Scientist: The starting design is a nanobody against a superfamily II DNA or RNA helicase from Desulfovibrionaceae, possibly just one domain of it.

The target is: MTNDKAFGNVIYSYTRAQAIADGVLIDVTAEAKAHGFKVPVAITDHLFNVYVDAPTGLEAEGQSTAGRLHDLLTLAMLAARTSKGTDRAYFKISFLMTPGKIETVEVIAHIGPGDHGEPVLTIMLPEDD

The nanobody is: EVQLVESGGGLVQPGRSLTLSCAASGFSLRSSAMGWYRQAPGKQRELVAAIIARRTDYADSVKGRFTISRDNAKNSIYLQMNSLRPEDTALYYCARRPPLYYSTGRIVWGQGTQVTVSS

Co-folded model of the target and the binder:
């Protein structure tokens, strides 16, 4: 990776707090606590809007955004426990996208420094990394 | 895979306008830091304009003349260039990277589109 400063001040100094305020990251810390996470947790806008936010028309299939988020956090916790010693844990999750269509996607849970150096978790698709 | 394709370059007279486009594929444009850069012959590549979410930044030399914008539905960014000057002559590149705070910062570059401002 070459030259983060090449993207100008607004991008170089862009913070996690700004990303949450802008909706680039979605803060799920409260939900994550129920799954045993001890750090702030966020998911990327891309992962949320494409997969975690329940598509319209799937209510009869028992789909809800809360349920899909629960499934994601459950699998992320399992992956984090089994991948100790690295800053990235990889896992696959299947989402019902339309009646009869399931997509299986690879997801990354990344532990890294927050705006003040504290450990934070970001859950993302590989193209978000 | 992540790809960026620039278009809209050409030969224009000083004082005229031009719109550059960059079509992105393989990633969410909304969640990425995007930018326009330019490189004149014998010069280093320099930032022209950058955007993430609704936040923008511009090189001092183009403020008030150039505008970066994003259209999430078309997964594209644009550079509106007004009041063009001969010193704006350069190869213009679109670039993308994930935000710094959770990523290694891998930068993807397009192949570039030439803008020539000349009488």
């Amino acid at each position: 990776m070459t030259n983060d400063k090449a993207f100008g001040n607004v991008i170089y100094s862009y913070t996690r707090a700004q990303a949450i305020a802008d909706g680039v990251l979605i803060d799920v810390t409260a939900e994550a606590k129920a799954h045993g996470f001890k750090v702030p947790v966020a998911i990327t806008d891309h992962l949320f809007n494409v997969y975690v936010d329940a598509p319209t028309g799937l209510e009869a299939e028992g789909q809800s955004t809360a349920g899909r988020l629960h499934d994601l956090l459950t699998l992320a916790m399992l992956a984090a426990r089994t991948s100790k010693g690295t800053d990235r844990a990889y896992f696959k999750i299947s989402f019902l996208m339309t009646p009869g269509k399931i997509e299986t996607v690879e997801v990354i849970a990344h532990i890294g420094p927050g705006d003040h150096g504290e450990p934070v978790l970001t859950i993302m698709l590989p193209e978000d990394d | 895979e992540v790809q960026l394709v620039e278009s809209g370059g050409g030969l224009v007279q000083p004082g005229r306008s031009l719109t550059l486009s960059c079509a992105a594929s393989g990633f969410s444009l909304r969640s990425s830091a995007m930018g326009w850069y330019r490189q004149a012959p014998g010069k280093q590549r320099e930032l022209v304009a950058a955007i993430i979410a609704r936040r923008t930044d511009y090189a001092d030399s183009v403020k008030g003349r150039f505008t970066i914008s994003r259209d999430n539905a078309k997964n594209s960014i644009y550079l509106q260039m007004n009041s063009l000057r001969p010193e704006d002559t350069a190869l213009y590149y679109c670039a993308r990277r994930p935000p710094l705070y959770y990523s290694t910062g891998r930068i993807v570059w397009g192949q570039g589109t030439q803008v020539t401002v000349s009488s």

How does it sit, numbering each chain sequentially rather than by an antibody scheme?

Colleague: All structures and binding effects here are computed estimates, untested by experiment. The binder's framework lies against target Phe7. In CDR1 and CDR2, Arg30 and Arg55 form salt bridges with target Asp45 and Asp22, respectively. In CDR3, Tyr101 meets target Tyr14, Ala19 and Leu25, while Tyr102 reaches target Thr122 and Met124. Each step makes replacements in the parent, the best binder so far.

Scientist: The first step takes arginine 54 to glycine, tyrosine 101 to phenylalanine, tyrosine 102 to glycine and isoleucine 107 to proline. Would it bind less well?

Colleague: Yes, far less well by prediction, with no reliable pose. Glycine removes the ring covering target Thr122 and Met124, and proline may distort CDR3 beside target Phe7, but no replacement is isolated.

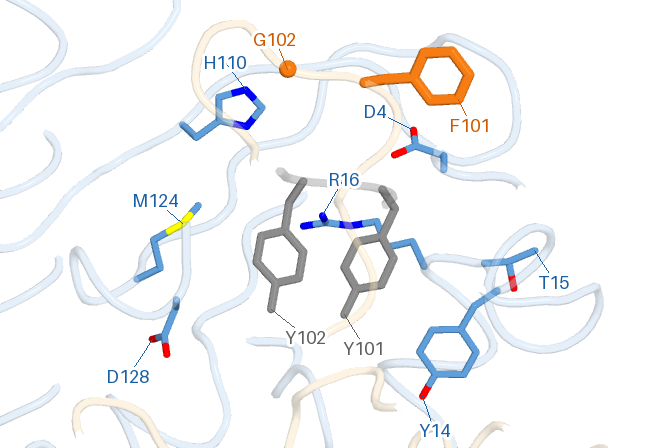
Tyrosine 101 to phenylalanine and tyrosine 102 to glycine, old side chains gray and new orange, overlaid on the parent's pose near target Tyr14 and Met124 in blue. Dashes in these pictures mark polar contacts in a single prediction; the text counts only contacts that most of the models share.

Scientist: Is alanine 33 to leucine, threonine 56 to tyrosine, arginine 97 to leucine and tyrosine 101 to phenylalanine a combination worth pursuing?

Colleague: Yes, it is predicted to bind better and becomes the parent. The pose shifts, and both leucines rest on target Ile11, while their predecessors' contacts with target Phe7 disappear. Phe101 keeps the tyrosine's partners and adds target Thr15 and Arg16. Improved nonpolar packing is a plausible shared explanation.

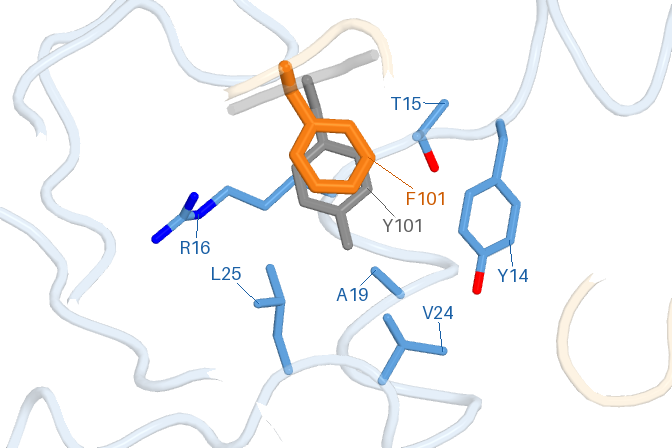
Tyrosine 101 to phenylalanine among target Tyr14, Thr15, Arg16, Ala19 and Leu25.

Scientist: Does changing arginine 30 to serine, alanine 53 to glycine, aspartate 57 to glutamate and phenylalanine 101 to tryptophan improve binding?

Colleague: No, predicted binding is much worse, and placement is uncertain. Serine cannot keep the salt bridge to target Asp45, and tryptophan may be too large for the phenylalanine's site.

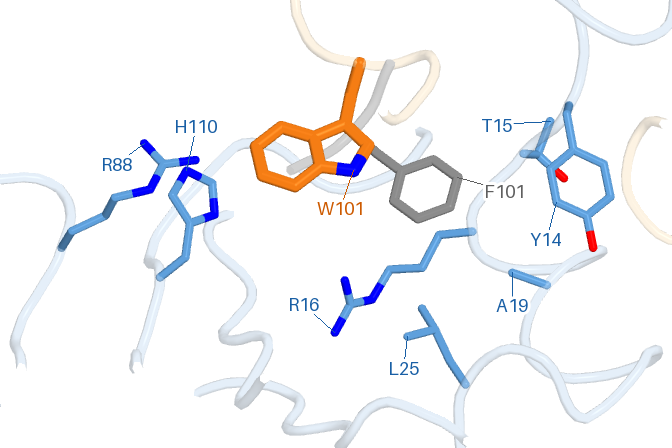
Phenylalanine 101 to tryptophan, overlaid on the parent's pose near target Tyr14 and Leu25.

Scientist: Would serine 28 to valine, arginine 54 to phenylalanine, aspartate 57 to serine and threonine 104 to histidine weaken binding?

Colleague: Yes, greatly, in the prediction. His104 gains hydrogen bonds to target Ser13, Tyr14 and Asp115 in a shifted pose. However, the parent's salt bridge from Arg54 to target Asp22 goes, as does Leu33's packing against target Ile11. The new bonds apparently cannot repay the disruption.

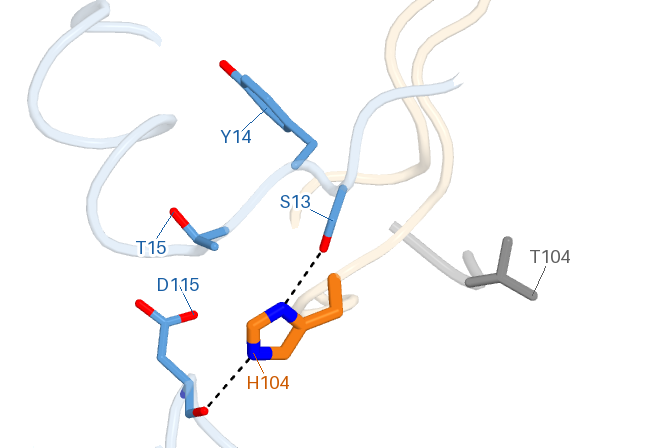
Threonine 104 to histidine near target Ser13, Tyr14 and Asp115, with the parent overlaid on the new pose.

Scientist: Is it worth taking serine 28 to alanine, tyrosine 58 to asparagine, tyrosine 102 to alanine and threonine 104 to isoleucine?

Colleague: No, modelled binding is far worse. The binder sits differently, with Ala102 against target Gly112 and Ile104 against target Asp115. Alanine is probably too small to hold the loop on target Thr122 and Met124.

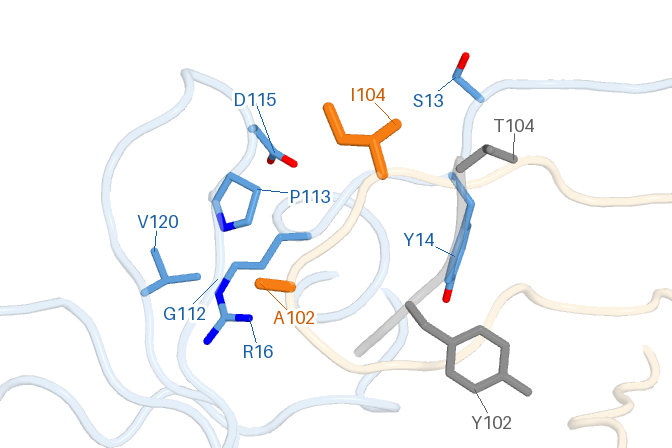
Tyrosine 102 to alanine and threonine 104 to isoleucine near target Gly112 and Asp115, with the parent overlaid on the new pose.

Scientist: Do serine 28 to tyrosine, serine 31 to valine, leucine 33 to asparagine and aspartate 57 to serine help?

Colleague: No, expected binding falls sharply, and no convincing pose emerges. Valine lacks the hydroxyl of Ser31, which hydrogen bonds to target Asp45, and polar asparagine seems a poor partner for target Ile11.

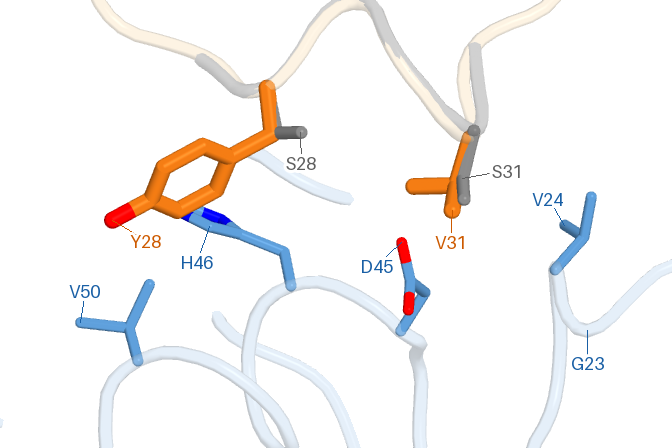
Serine 31 to valine and serine 28 to tyrosine, overlaid on the parent's pose near target Asp45 and His46.

Scientist: Would a variant with arginine 30 to lysine, leucine 33 to aspartate, tyrosine 56 to glutamate and serine 103 to glycine bind less well?

Colleague: Yes, the predicted loss is large, with no dependable pose. Lysine preserves the charge facing target Asp45, but burying aspartate against target Ile11 is likely costly. Glycine also removes a side chain beside target Asp129.

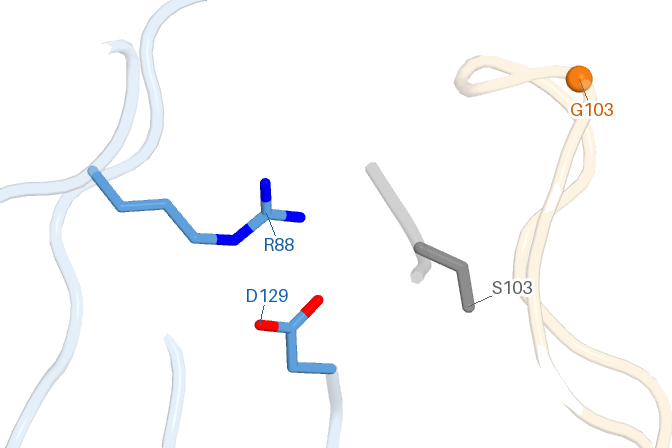
Serine 103 to glycine, overlaid on the parent's pose near target Arg88 and Asp129.

Scientist: Is arginine 54 to glycine with tyrosine 56 to threonine worth pursuing?

Colleague: Not for binding, which is predicted to be about the same, so the parent stays. Either residue at 56 only grazes target Val10. Arg54's salt bridge to target Asp22 disappears, suggesting that it is dispensable here.

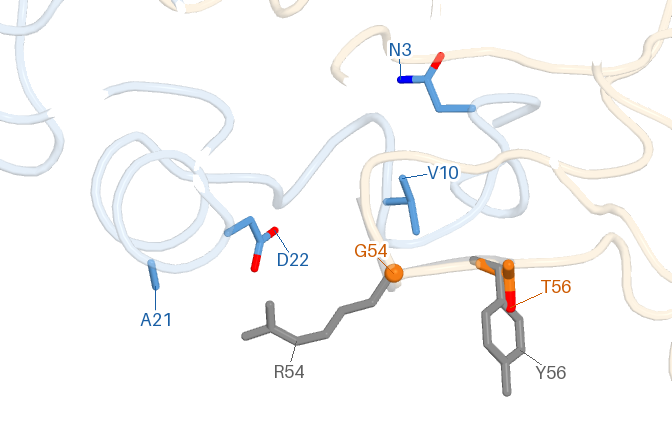
Tyrosine 56 to threonine and arginine 54 to glycine near target Val10 and Asp22.

Scientist: Does binding improve with alanine 50 to tyrosine, isoleucine 52 to phenylalanine, alanine 53 to histidine and threonine 104 to lysine?

Colleague: No, it is computed to be far worse, without a trustworthy pose. The parent's three CDR2 residues already fit against target Val10, Tyr14, Val24 and Asp22, so three rings may overcrowd that surface.

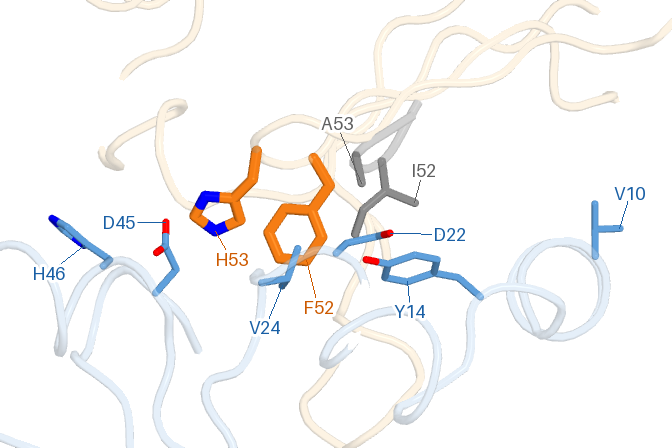
Isoleucine 52 to phenylalanine and alanine 53 to histidine near target Tyr14, Asp22 and Val24.

Scientist: Would binding suffer from serine 28 to aspartate, serine 31 to isoleucine, aspartate 57 to serine and leucine 100 to phenylalanine?

Colleague: Yes, severely, by prediction, and the pose is unresolved. Isoleucine may crowd target Val24 and Asp45 where serine fits, though the other replacements, beside target His46, Val10 and Tyr12, could also contribute.

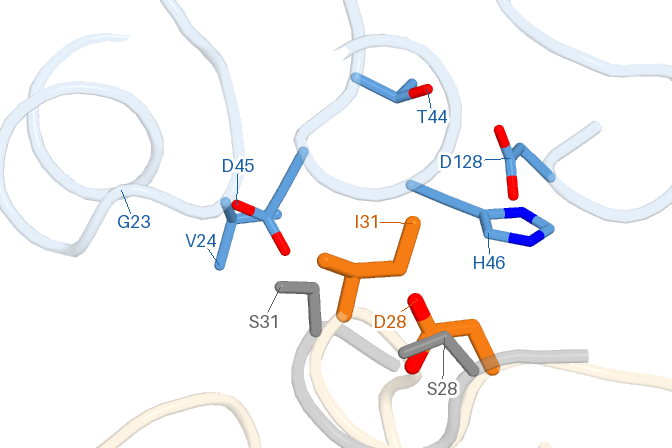
Serine 31 to isoleucine and serine 28 to aspartate near target Val24, Asp45 and His46.

Scientist: Is serine 28 to arginine with leucine 100 to proline worth keeping?

Colleague: Yes, predicted binding improves, making this the parent. Arg28 keeps the contact with target His46, adds a backbone hydrogen bond to it and reaches target Val50. Pro100 touches target Tyr14 as well as Tyr12, and its ring may steady CDR3. Binder Ala50 also gains contact with target Ile11. Either replacement could be responsible.

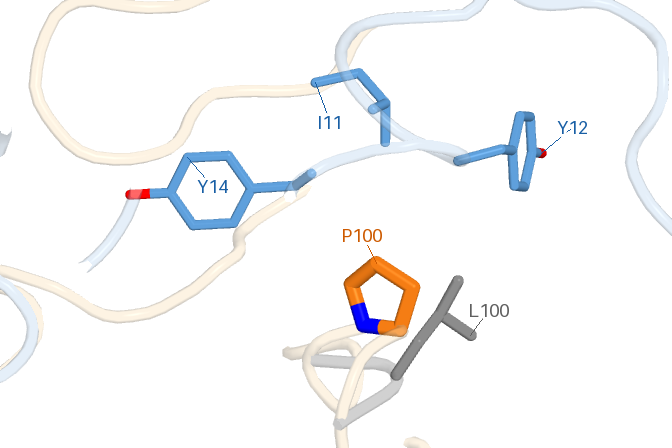
Leucine 100 to proline beside target Ile11, Tyr12 and Tyr14.

Scientist: Do arginine 28 to serine, serine 31 to asparagine, tyrosine 56 to threonine and proline 100 to leucine improve binding?

Colleague: No, modelled binding is worse. Ser28 has no stable contact, and Leu100 keeps only target Tyr12. Asn31 still hydrogen bonds to target Asp45, so undoing the previous step may explain much of the loss.

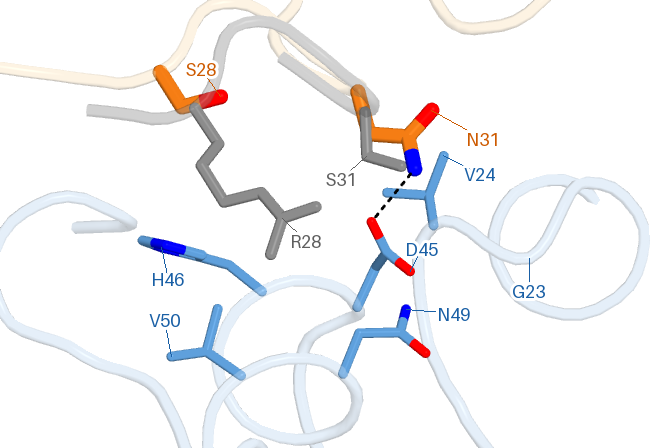
Serine 31 to asparagine and arginine 28 to serine near target Asp45, His46 and Val50.

Scientist: Would serine 31 to histidine with isoleucine 52 to glutamine bind less well than the parent?

Colleague: Yes, it is expected to bind far less well, and cannot be placed reliably. Both original residues touch target Val24. Histidine may be too bulky there, while glutamine puts a polar amide into nonpolar packing.

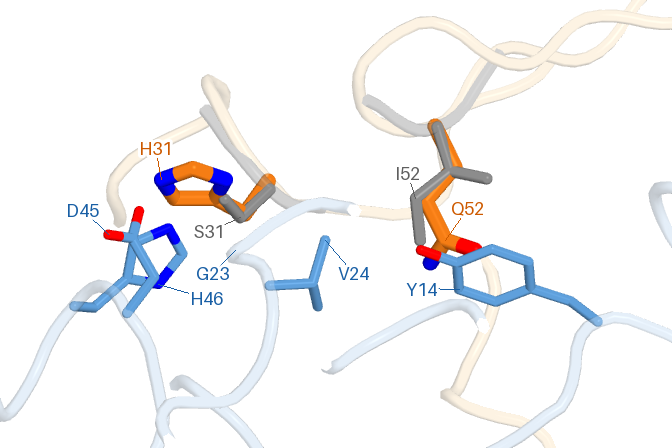
Serine 31 to histidine and isoleucine 52 to glutamine, overlaid on the parent's pose near target Tyr14, Val24 and Asp45.

Scientist: Is it worth changing isoleucine 52 to tryptophan, alanine 53 to isoleucine, aspartate 57 to tryptophan and arginine 96 to alanine?

Colleague: No, predicted binding drops steeply, leaving no credible pose. Added CDR2 bulk may clash around target Phe7, Tyr14 and Asp22, and alanine cannot supply Arg96's hydrogen bond to the backbone of target Glu127.

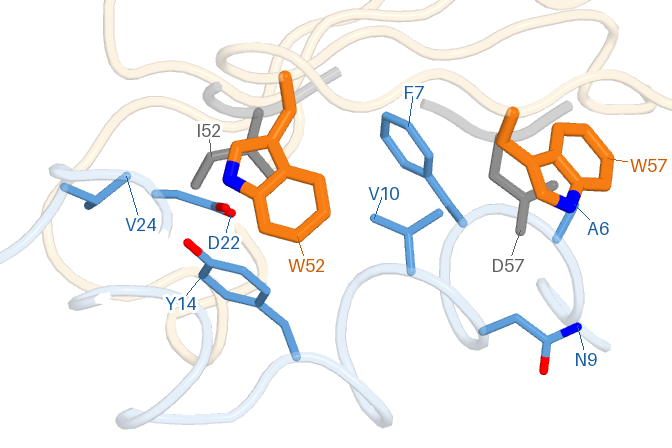
Aspartate 57 to tryptophan and isoleucine 52 to tryptophan near target Phe7, Tyr14 and Val24.

Scientist: Do arginine 28 to threonine, leucine 33 to alanine, leucine 97 to glycine and phenylalanine 101 to tyrosine strengthen binding?

Colleague: No, it is predicted to be much weaker. Thr28 and Ala33 merely brush target His46 and Ile11, respectively. The pose shifts, and Tyr101 leaves target Tyr14 and Ala19 for Thr44, Thr122 and Met124. Tyrosine occupies the former site in the starting design, so its hydroxyl alone is unlikely to explain the move.

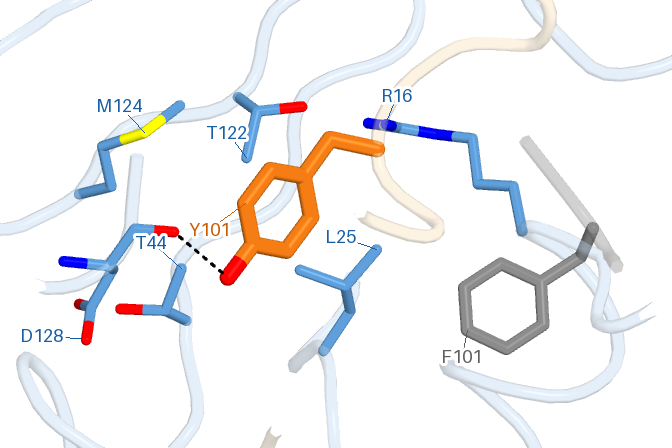
Phenylalanine 101 to tyrosine near target Leu25, Thr122 and Met124, with the parent overlaid on the new pose.

Scientist: Would serine 31 to glycine, proline 99 to leucine, tyrosine 102 to leucine and threonine 104 to arginine weaken binding?

Colleague: No, this variant is predicted to bind better and becomes the parent. Leu99 gains contact with target Tyr14, while Leu102 keeps target Thr122 and Met124 and adds His110. Where threonine hardly reaches, Arg104 forms a salt bridge with target Asp129 and a hydrogen bond with target Tyr90, despite the like charge of target Arg88 nearby. Gly31 gives up the hydrogen bond to target Asp45, but binder Arg30 now packs there. Together, the gains appear to outweigh the costs.

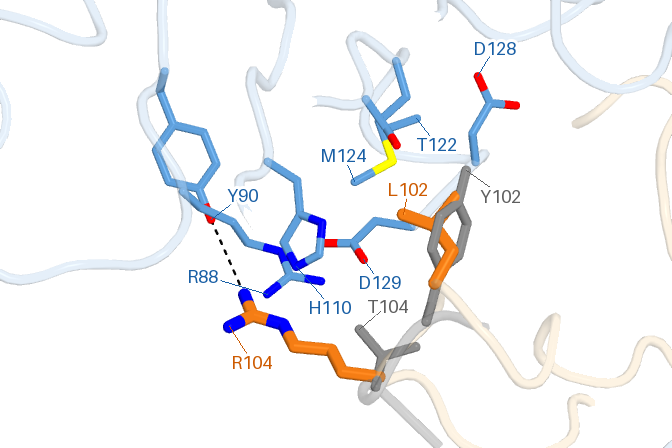
Tyrosine 102 to leucine and threonine 104 to arginine near target Tyr90, His110, Met124 and Asp129.

Scientist: Which design comes out best overall?

Colleague: That one, with a confidently modelled interface and far better predicted binding than the start. It carries Arg28, Gly31, Leu33, Tyr56, Leu97, Leu99, Pro100, Phe101, Leu102 and Arg104.

Its sequence is: EVQLVESGGGLVQPGRSLTLSCAASGFRLRGSLMGWYRQAPGKQRELVAAIIARRYDYADSVKGRFTISRDNAKNSIYLQMNSLRPEDTALYYCARLPLPFLSRGRIVWGQGTQVTVSS

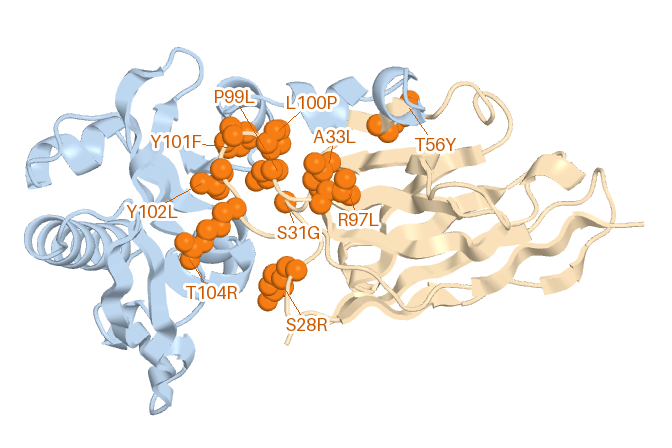
The final complex, with the target pale blue, the binder pale orange and side chains that differ from the start as orange spheres.

Scientist: What does this target want from a binder?

Colleague: The predictions favor a nonpolar centre: leucines at 33 and 97 on target Ile11, Ile52, Leu99 and Pro100 around target Tyr14, Phe101 against target Ala19 and Leu25, and a substantial hydrophobic residue at 102 over target Met124. Around it, they favor arginines at 30, 55 and 104 pairing with target Asp45, Asp22 and Asp129, and Arg28 along target His46 and Val50.

They disfavor residues larger than serine at 31, polar ones at 33, extra bulk at 50, 52 and 53, and tiny ones at 102. Every variant replacing binder Asp57 also fares badly, though its contacts do not clearly explain why. Because the replacements come in groups, each of these preferences remains an inference.